The target was an effector-binding domain-containing protein from Pseudomonadota.

Target sequence: MDIKTTDPLTVLSAERRITLGEVATASAELCPAIEQEAQQHGMAISGPWIFVSHGLPQDACTAFRIEFCLPVSASGPYQGDFTLKTLAPMLCAAKQHIGPLRTLFSEGYGPLLQAITDAGHDFSGESREVYRRWHGPDAADNQIEIQFGLQR

Starting minibinder sequence: ETRRAVLELDDGAWTLEIVMTRDDDDDDWDVTFTLTRNSDDDDSWPPAFAAFALLAIYYLYNLRR

The predicted pose of the binder on its target:
Amino acid sequence: MDIKTTDPLTVLSAERRITLGEVATASAELCPAIEQEAQQHGMAISGPWIFVSHGLPQDACTAFRIEFCLPVSASGPYQGDFTLKTLAPMLCAAKQHIGPLRTLFSEGYGPLLQAITDAGHDFSGESREVYRRWHGPDAADNQIEIQFGLQR
Amino acid sequence: ETRRAVLELDDGAWTLEIVMTRDDDDDDWDVTFTLTRNSDDDDSWPPAFAAFALLAIYYLYNLRR
Repeated sequence: MDIKTTDPLTVLSAERRITLGEVATASAELCPAIEQEAQQHGMAISGPWIFVSHGLPQDACTAFRIEFCLPVSASGPYQGDFTLKTLAPMLCAAKQHIGPLRTLFSEGYGPLLQAITDAGHDFSGESREVYRRWHGPDAADNQIEIQFGLQR
Repeated sequence: ETRRAVLELDDGAWTLEIVMTRDDDDDDWDVTFTLTRNSDDDDSWPPAFAAFALLAIYYLYNLRR
């Protein structure tokens, strides 16, 4: 577990209010569209995908806010279908998960949340997944950084 | 004692099973997570799991008390 404050980032982003069951369809639609928009506007992609979740849904049928954020090197005004903004710093507890998705919970989320609880921190309600390396769900070399926002 | 939760993720493409066990004399829970893929879709984009993870683990940690 690493306690840190994330750096601010310029991102081209889309926000949706959707259920947990809708997230995969939304990402498959939005992520390619955001990349295409960045390329069409001459924005260099400067970092990995960041998926930001706000709030904790009460169940799989309750909508929550999620942002699909692509870090970009951009200057000047943007007019288009998405939002160019600064993703704010977040005080968080972080853990790197290196491995396939099937171990994400047992080796990633579980140990991290246990460490946060044992240290007595309170959650802010914001969390992020940073896809530093993604080669499909079975790839042993995926690298996903899990970040849970903490109360000050 | 054994407590179990099963969550369907990504419209049934994944199942997360969470099993908590403890001995009668032990206050500590052993927690096991099993994430199973039920669909072999060729989707190249990662599914976001953070909100499911928060819900599932928050629920289980409340059960540990």

No assay was performed, and every structure and effect on binding described here was predicted by a model.

## Candidate 1

D43Y replaced a binder loop aspartate whose contacts were undefined, since the starting design could not be placed reliably on the target. The predicted consequence for complex formation was a gain, making this candidate the reference. Tyr43 lay against target Pro137 and hydrogen-bonded through its backbone to target Trp134. Aromatic rings pack well on proline, which may have anchored the loop.

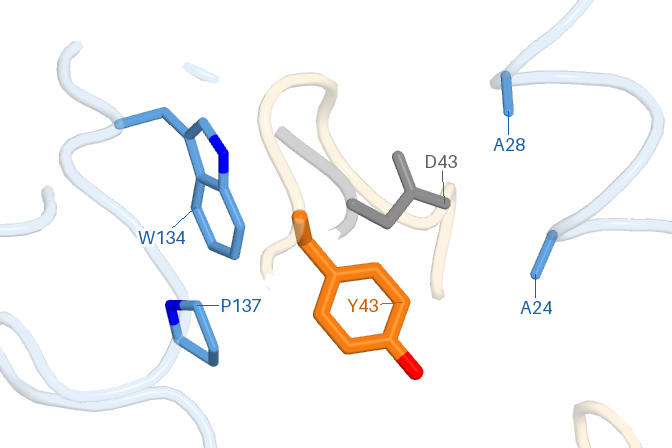
D43Y near target Trp134 and Pro137, with the old side chain gray, the new one orange and target residues blue. Each close-up shows one of several predicted models, with close polar atoms joined by dashes; only those that persist from model to model count as bonds in the text.

## Candidate 2

W45Y+F52A changed binder loop residue Trp45, which touched target Cys31, Pro32 and Glu35, and helical Phe52, which touched target Phe105. Predicted binding strength was higher than for the reference, and both mutations were retained. Tyr45 preserved the packing, reached target Trp49 and hydrogen-bonded to Glu35, while Ala52 only grazed target Leu20 and Phe105. The new hydroxyl plausibly helped, but neither mutation was tested alone.

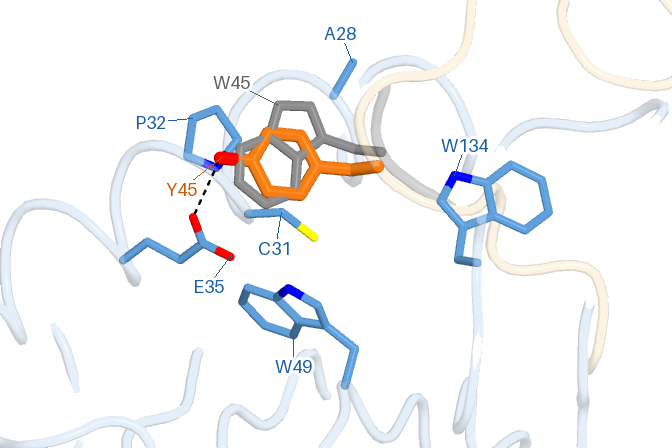
W45Y beside target Cys31, Pro32, Glu35 and Trp49.

## Candidate 3

Y43D restored aspartate where the binder's tyrosine packed on target Trp134 and Pro137. This binder underperformed the reference in predicted binding and was dropped. Asp43 only brushed Trp134, without the backbone hydrogen bond, suggesting that a short, charged side chain could not hold this nonpolar patch.

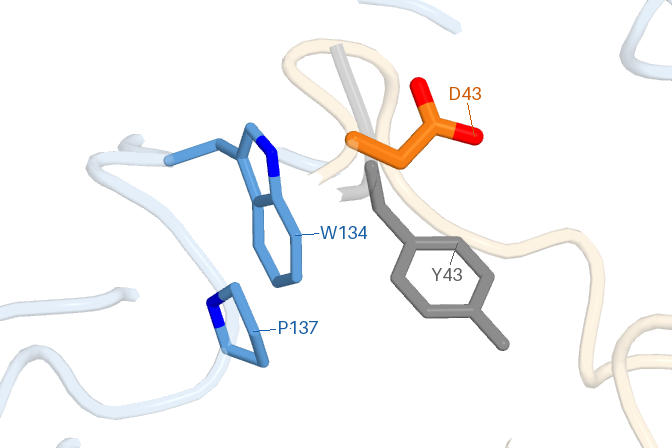
Y43D beside target Trp134 and Pro137.

## Candidate 4

L35A shortened a binder strand residue resting on target Arg102 and Phe105. The complex was predicted to be less tight than the reference, so leucine stayed. Ala35 scarcely reached either partner, and binder Trp14 lost contact with target Pro137. Leucine's bulk probably filled the space against this target helix.

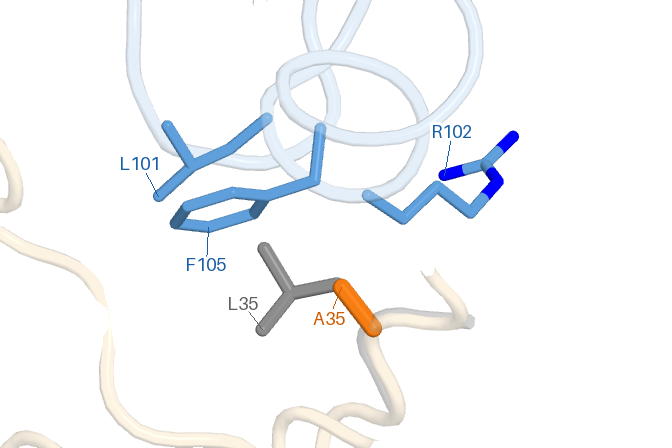
L35A facing target Leu101, Arg102 and Phe105.

## Candidate 5

A48S added a hydroxyl to a binder loop residue touching target Phe51. The predicted effect was stronger binding, and the candidate became the reference. Ser48 kept that contact and hydrogen-bonded to target Glu129, while the backbone of binder Ser44 bonded to target Trp134. A small donor apparently suited the nearby carboxylate.

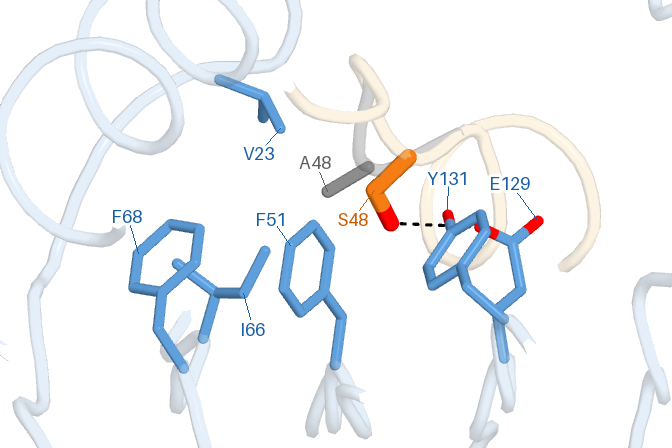
A48S near target Phe51, Glu129 and Tyr131.

## Candidate 6

Y43I replaced the binder tyrosine that packed on target Pro137 and made a backbone hydrogen bond to target Trp134. The variant showed a large loss of predicted affinity and was discarded. Ile43 still touched Pro137 but lacked the bond. Hydrophobicity alone seemed insufficient, perhaps because a flat ring positioned the backbone better.

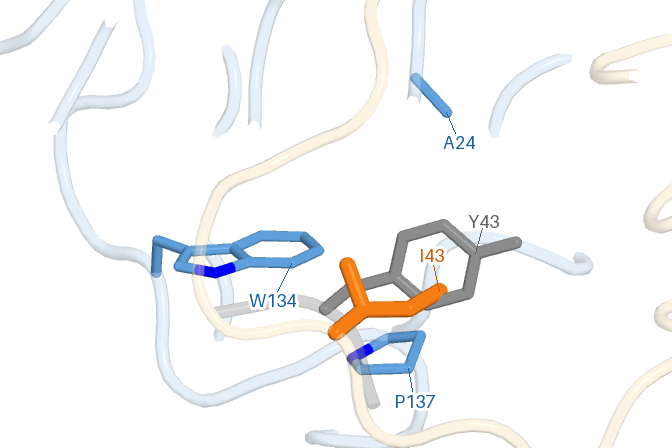
Y43I near target Ala24, Trp134 and Pro137.

## Candidate 7

R37K+P46Y+I57L altered the binder's strand, loop and helix. Arg37 touched target Pro137 and formed a salt bridge with Asp138. Pro46 nestled against target Phe51, Tyr131 and Trp134, its backbone hydrogen-bonded to Ser27. Ile57 contacted target Leu113, Phe123 and Phe148.

The predicted consequence for complex formation was a large loss, and the reference stood. No reliable binding arrangement emerged. Tyrosine may have crowded the proline's aromatic pocket, although the mutations could not be separated.

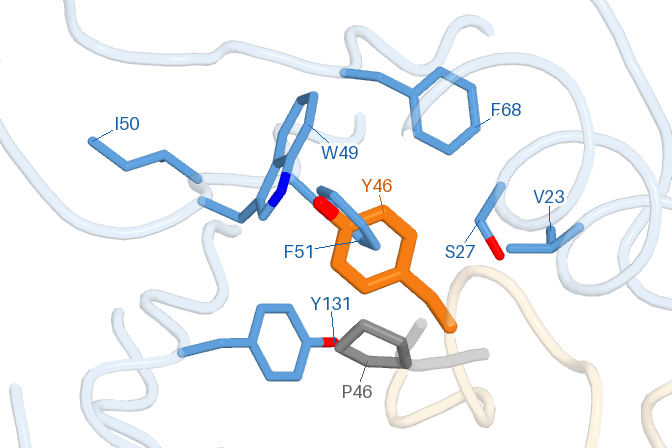
P46Y superimposed on the reference pose, near target Ser27, Phe51 and Tyr131.

## Candidate 8

L54M changed a binder helix residue touching target Leu56, Gly125, Ser127 and Phe148. Predicted binding strength was roughly level with the reference, which was kept. Met54 preserved these contacts and added target Glu126, suggesting that either hydrophobic side chain could fill the site.

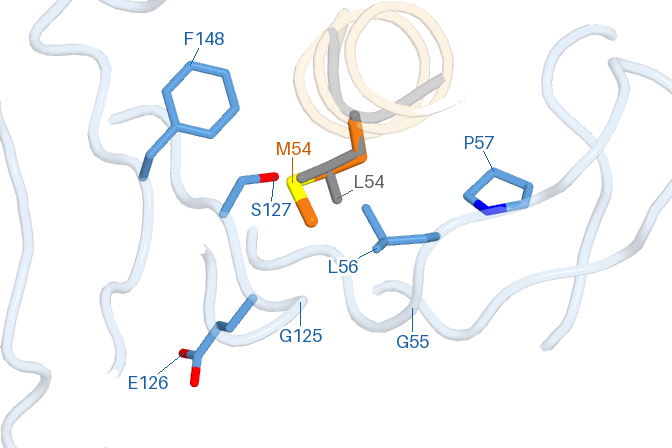
L54M among target Leu56, Glu126, Ser127 and Phe148.

## Candidate 9

D11E+Y45M changed binder loop residues Asp11, which grazed target Gly21, and Tyr45, which packed on target Cys31, Pro32 and Glu35 and hydrogen-bonded to the last. This binder fell far below the reference in predicted binding and was set aside. Glu11 bonded to target Thr25, but Met45 touched only target Cys31 and Trp49, and the backbone bond from binder Ser44 to target Trp134 disappeared. Losing the ring and hydroxyl was a plausible cause, though not isolated.

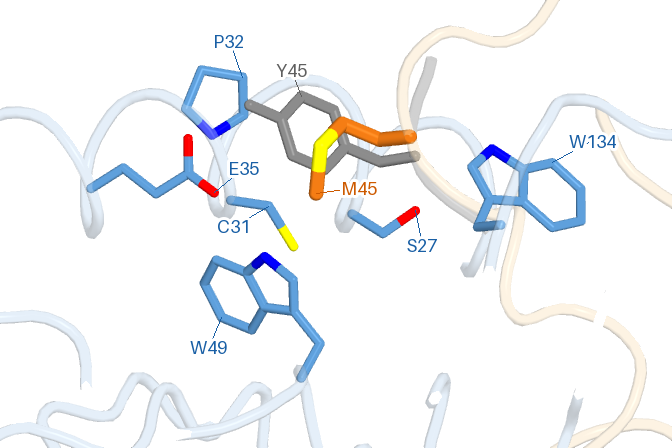
Y45M near target Cys31, Pro32, Glu35 and Trp49.

## Candidate 10

S44R+L54M+N62R replaced binder Ser44, whose backbone bonded to target Trp134; Leu54, which touched target Leu56, Gly125, Ser127 and Phe148; and helical Asn62, which had no persistent partner. The complex was predicted to be tighter than the reference, and all three mutations were carried forward. Contacts were essentially unchanged and did not explain the gain. Since L54M alone had been neutral, one or both arginines may have contributed, possibly through attraction to the acidic target.

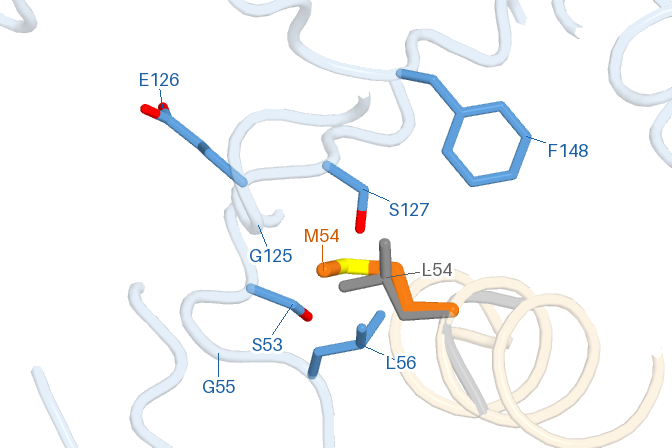
L54M near target Leu56, Gly125, Ser127 and Phe148.

## Candidate 11

S39A removed a hydroxyl from a binder loop position without lasting target contact. Binding was predicted to become neither stronger nor weaker, and serine was kept. Ala39 likewise found no partner, consistent with a position outside the interface.

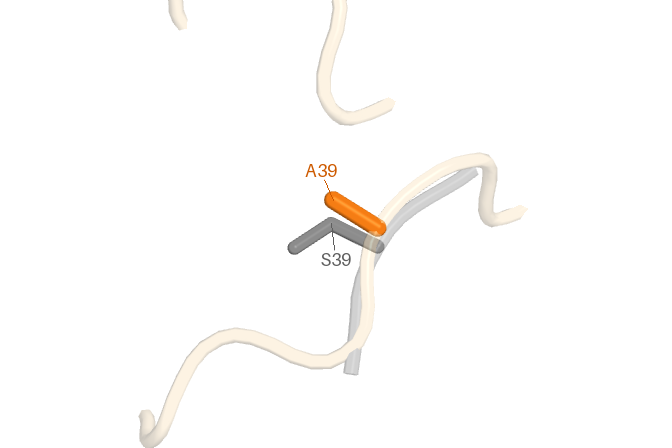
S39A, with no target residue close enough to draw.

## Candidate 12

F33Y added a hydroxyl to a binder strand residue lying against target Phe105 and Gly110. Predicted affinity was near parity with the reference, and the mutation was not adopted. Tyr33 made the same contacts, so the shared ring probably did the work.

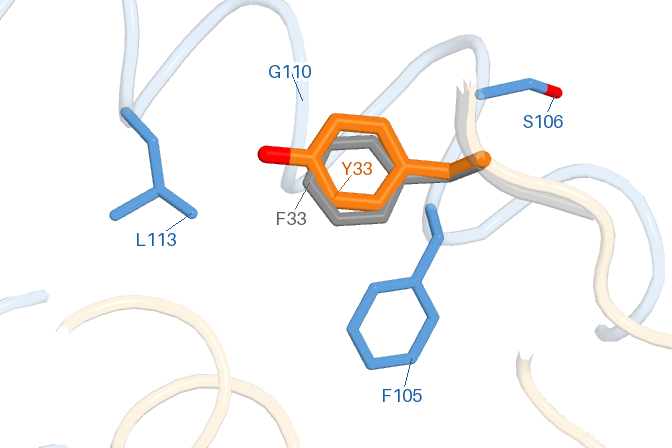
F33Y against target Phe105, Ser106 and Gly110.

## Candidate 13

Y59V reduced a binder helix residue that only skimmed target Gln58 and Asp59. The predicted consequence for complex formation was a gain, giving a new reference. Val59 had no persistent target partner, so contacts did not account for the result. The tyrosine may have been unproductive bulk beside this polar loop.

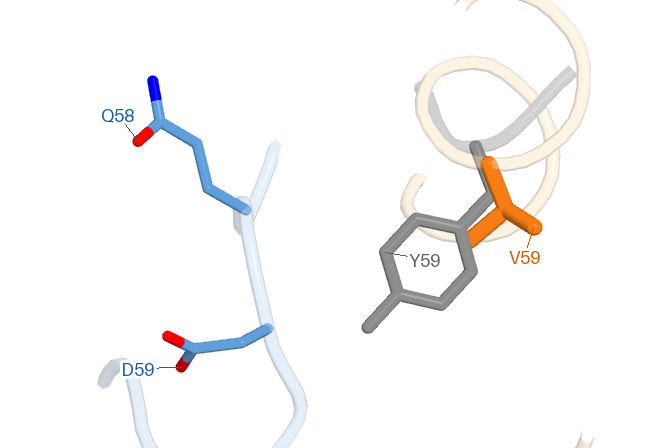
Y59V near target Gln58 and Asp59.

## Candidate 14

E8I removed the charge from a binder strand residue in marginal contact with target Ala60. Predicted binding strength was about level with the reference, so glutamate remained. Ile8 was equally peripheral, apparently too distant for its hydrophobic surface to matter.

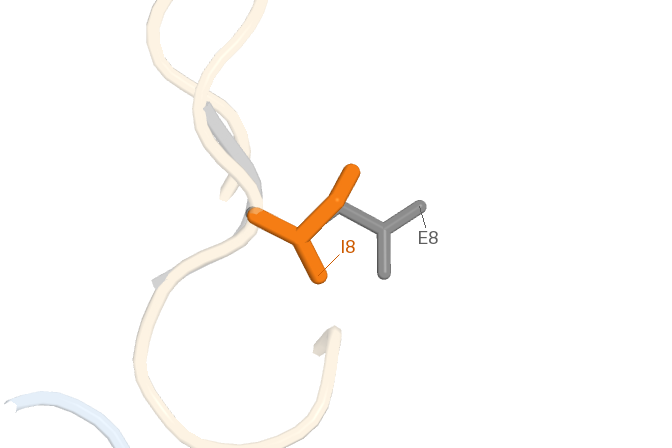
E8I, with no target residue within drawing range.

## Candidate 15

L16K+Y43R+A53G replaced binder strand residue Leu16, which touched target Phe105; Tyr43, which engaged target Trp134 and Pro137; and helical Ala53, which fitted against target Phe105, Tyr109 and Phe148. This binder greatly underperformed the reference in predicted binding and was rejected. It could not be placed with confidence. Charges on nonpolar patches and a helix-loosening glycine were all plausible liabilities, but none was isolated.

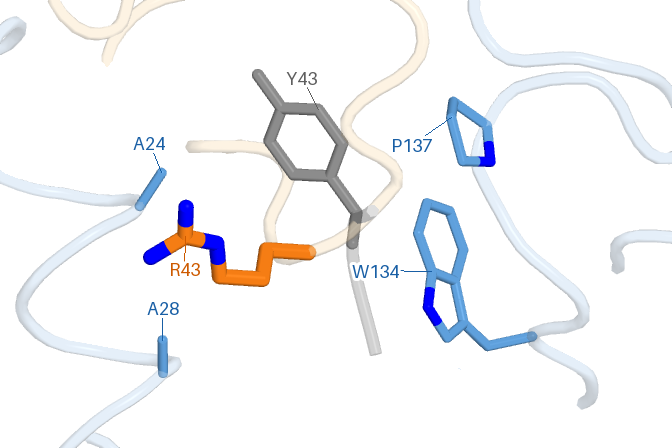
Y43R overlaid on the reference pose, near target Trp134 and Pro137.

## Candidate 16

E8D shortened the binder glutamate that grazed target Ala60. The complex was predicted to be about as tight as the reference, which remained in place. Asp8 made the same faint contact. Together with E8I, this suggested that neither charge nor length mattered much here.

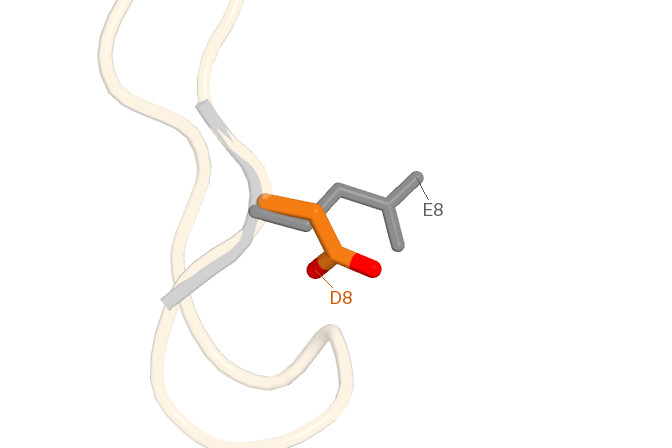
E8D, shown without target residues because none lay close enough.

## Candidate 17

I57R introduced a charge where the binder helix packed on target Leu113, Phe123 and Phe148. The predicted effect was stronger binding, and the mutation was retained. Arg57 kept Leu113 and Phe123 but lost Phe148, while binder Met54 exchanged target Gly125 and Ser127 for Phe123. Arginine's aliphatic stem may have preserved packing while its charge reached solvent, though the contacts did not clearly explain the gain.

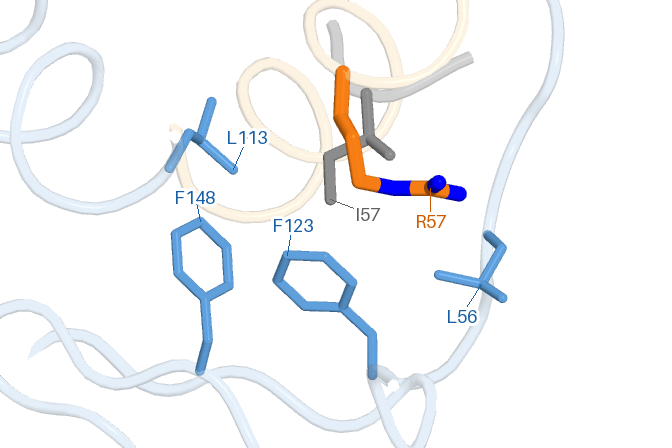
I57R beside target Leu56, Leu113, Phe123 and Phe148.

## Resulting design and target preferences

Candidate 17 was the best overall, carrying D43Y+S44R+W45Y+A48S+F52A+L54M+I57R+Y59V+N62R. It had a confidently modelled interface and far better predicted binding than the starting design.

Final sequence: ETRRAVLELDDGAWTLEIVMTRDDDDDDWDVTFTLTRNSDDDYRYPPSFAAAAMLARYVLYRLRR

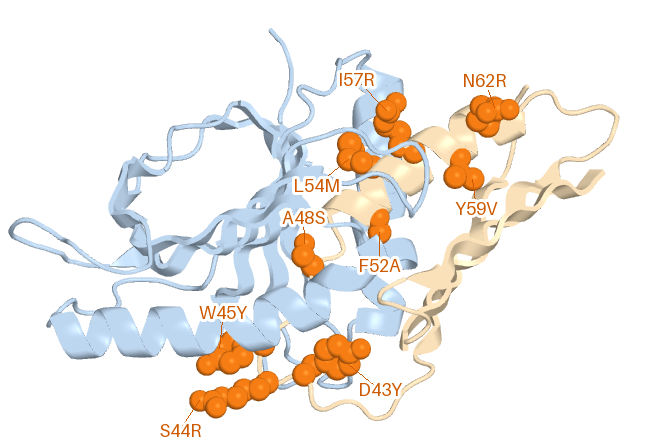
The final complex, with the target pale blue, the binder pale orange and side chains differing from the start as orange spheres.

The predictions favored a binder loop with tyrosine at 43 against target Pro137, tyrosine at 45 beside target Pro32 and Glu35, and backbone hydrogen bonds to target Trp134. Binder Pro46 occupied an aromatic pocket, and serine was preferred to alanine at 48, although its bond to target Glu129 was absent from the final model.

Around target Phe105, the models favored leucine over alanine at binder position 35 and accepted phenylalanine or tyrosine at 33. Binder Leu16, Phe49 and Ala53 completed this nonpolar cluster, and binder Arg37 paired with target Asp138, but none was varied alone. Along the binder helix, leucine or methionine served at 54, arginine was favored at 57 and valine at 59. Positions 8 and 39 tolerated the changes tried.

The predictions argued against aspartate or isoleucine at 43 and against trimming Leu35. With less certainty, they also disfavored methionine at 45, bulk at 46, positive charge at 16 or 43, and glycine at 53, each seen only alongside other mutations.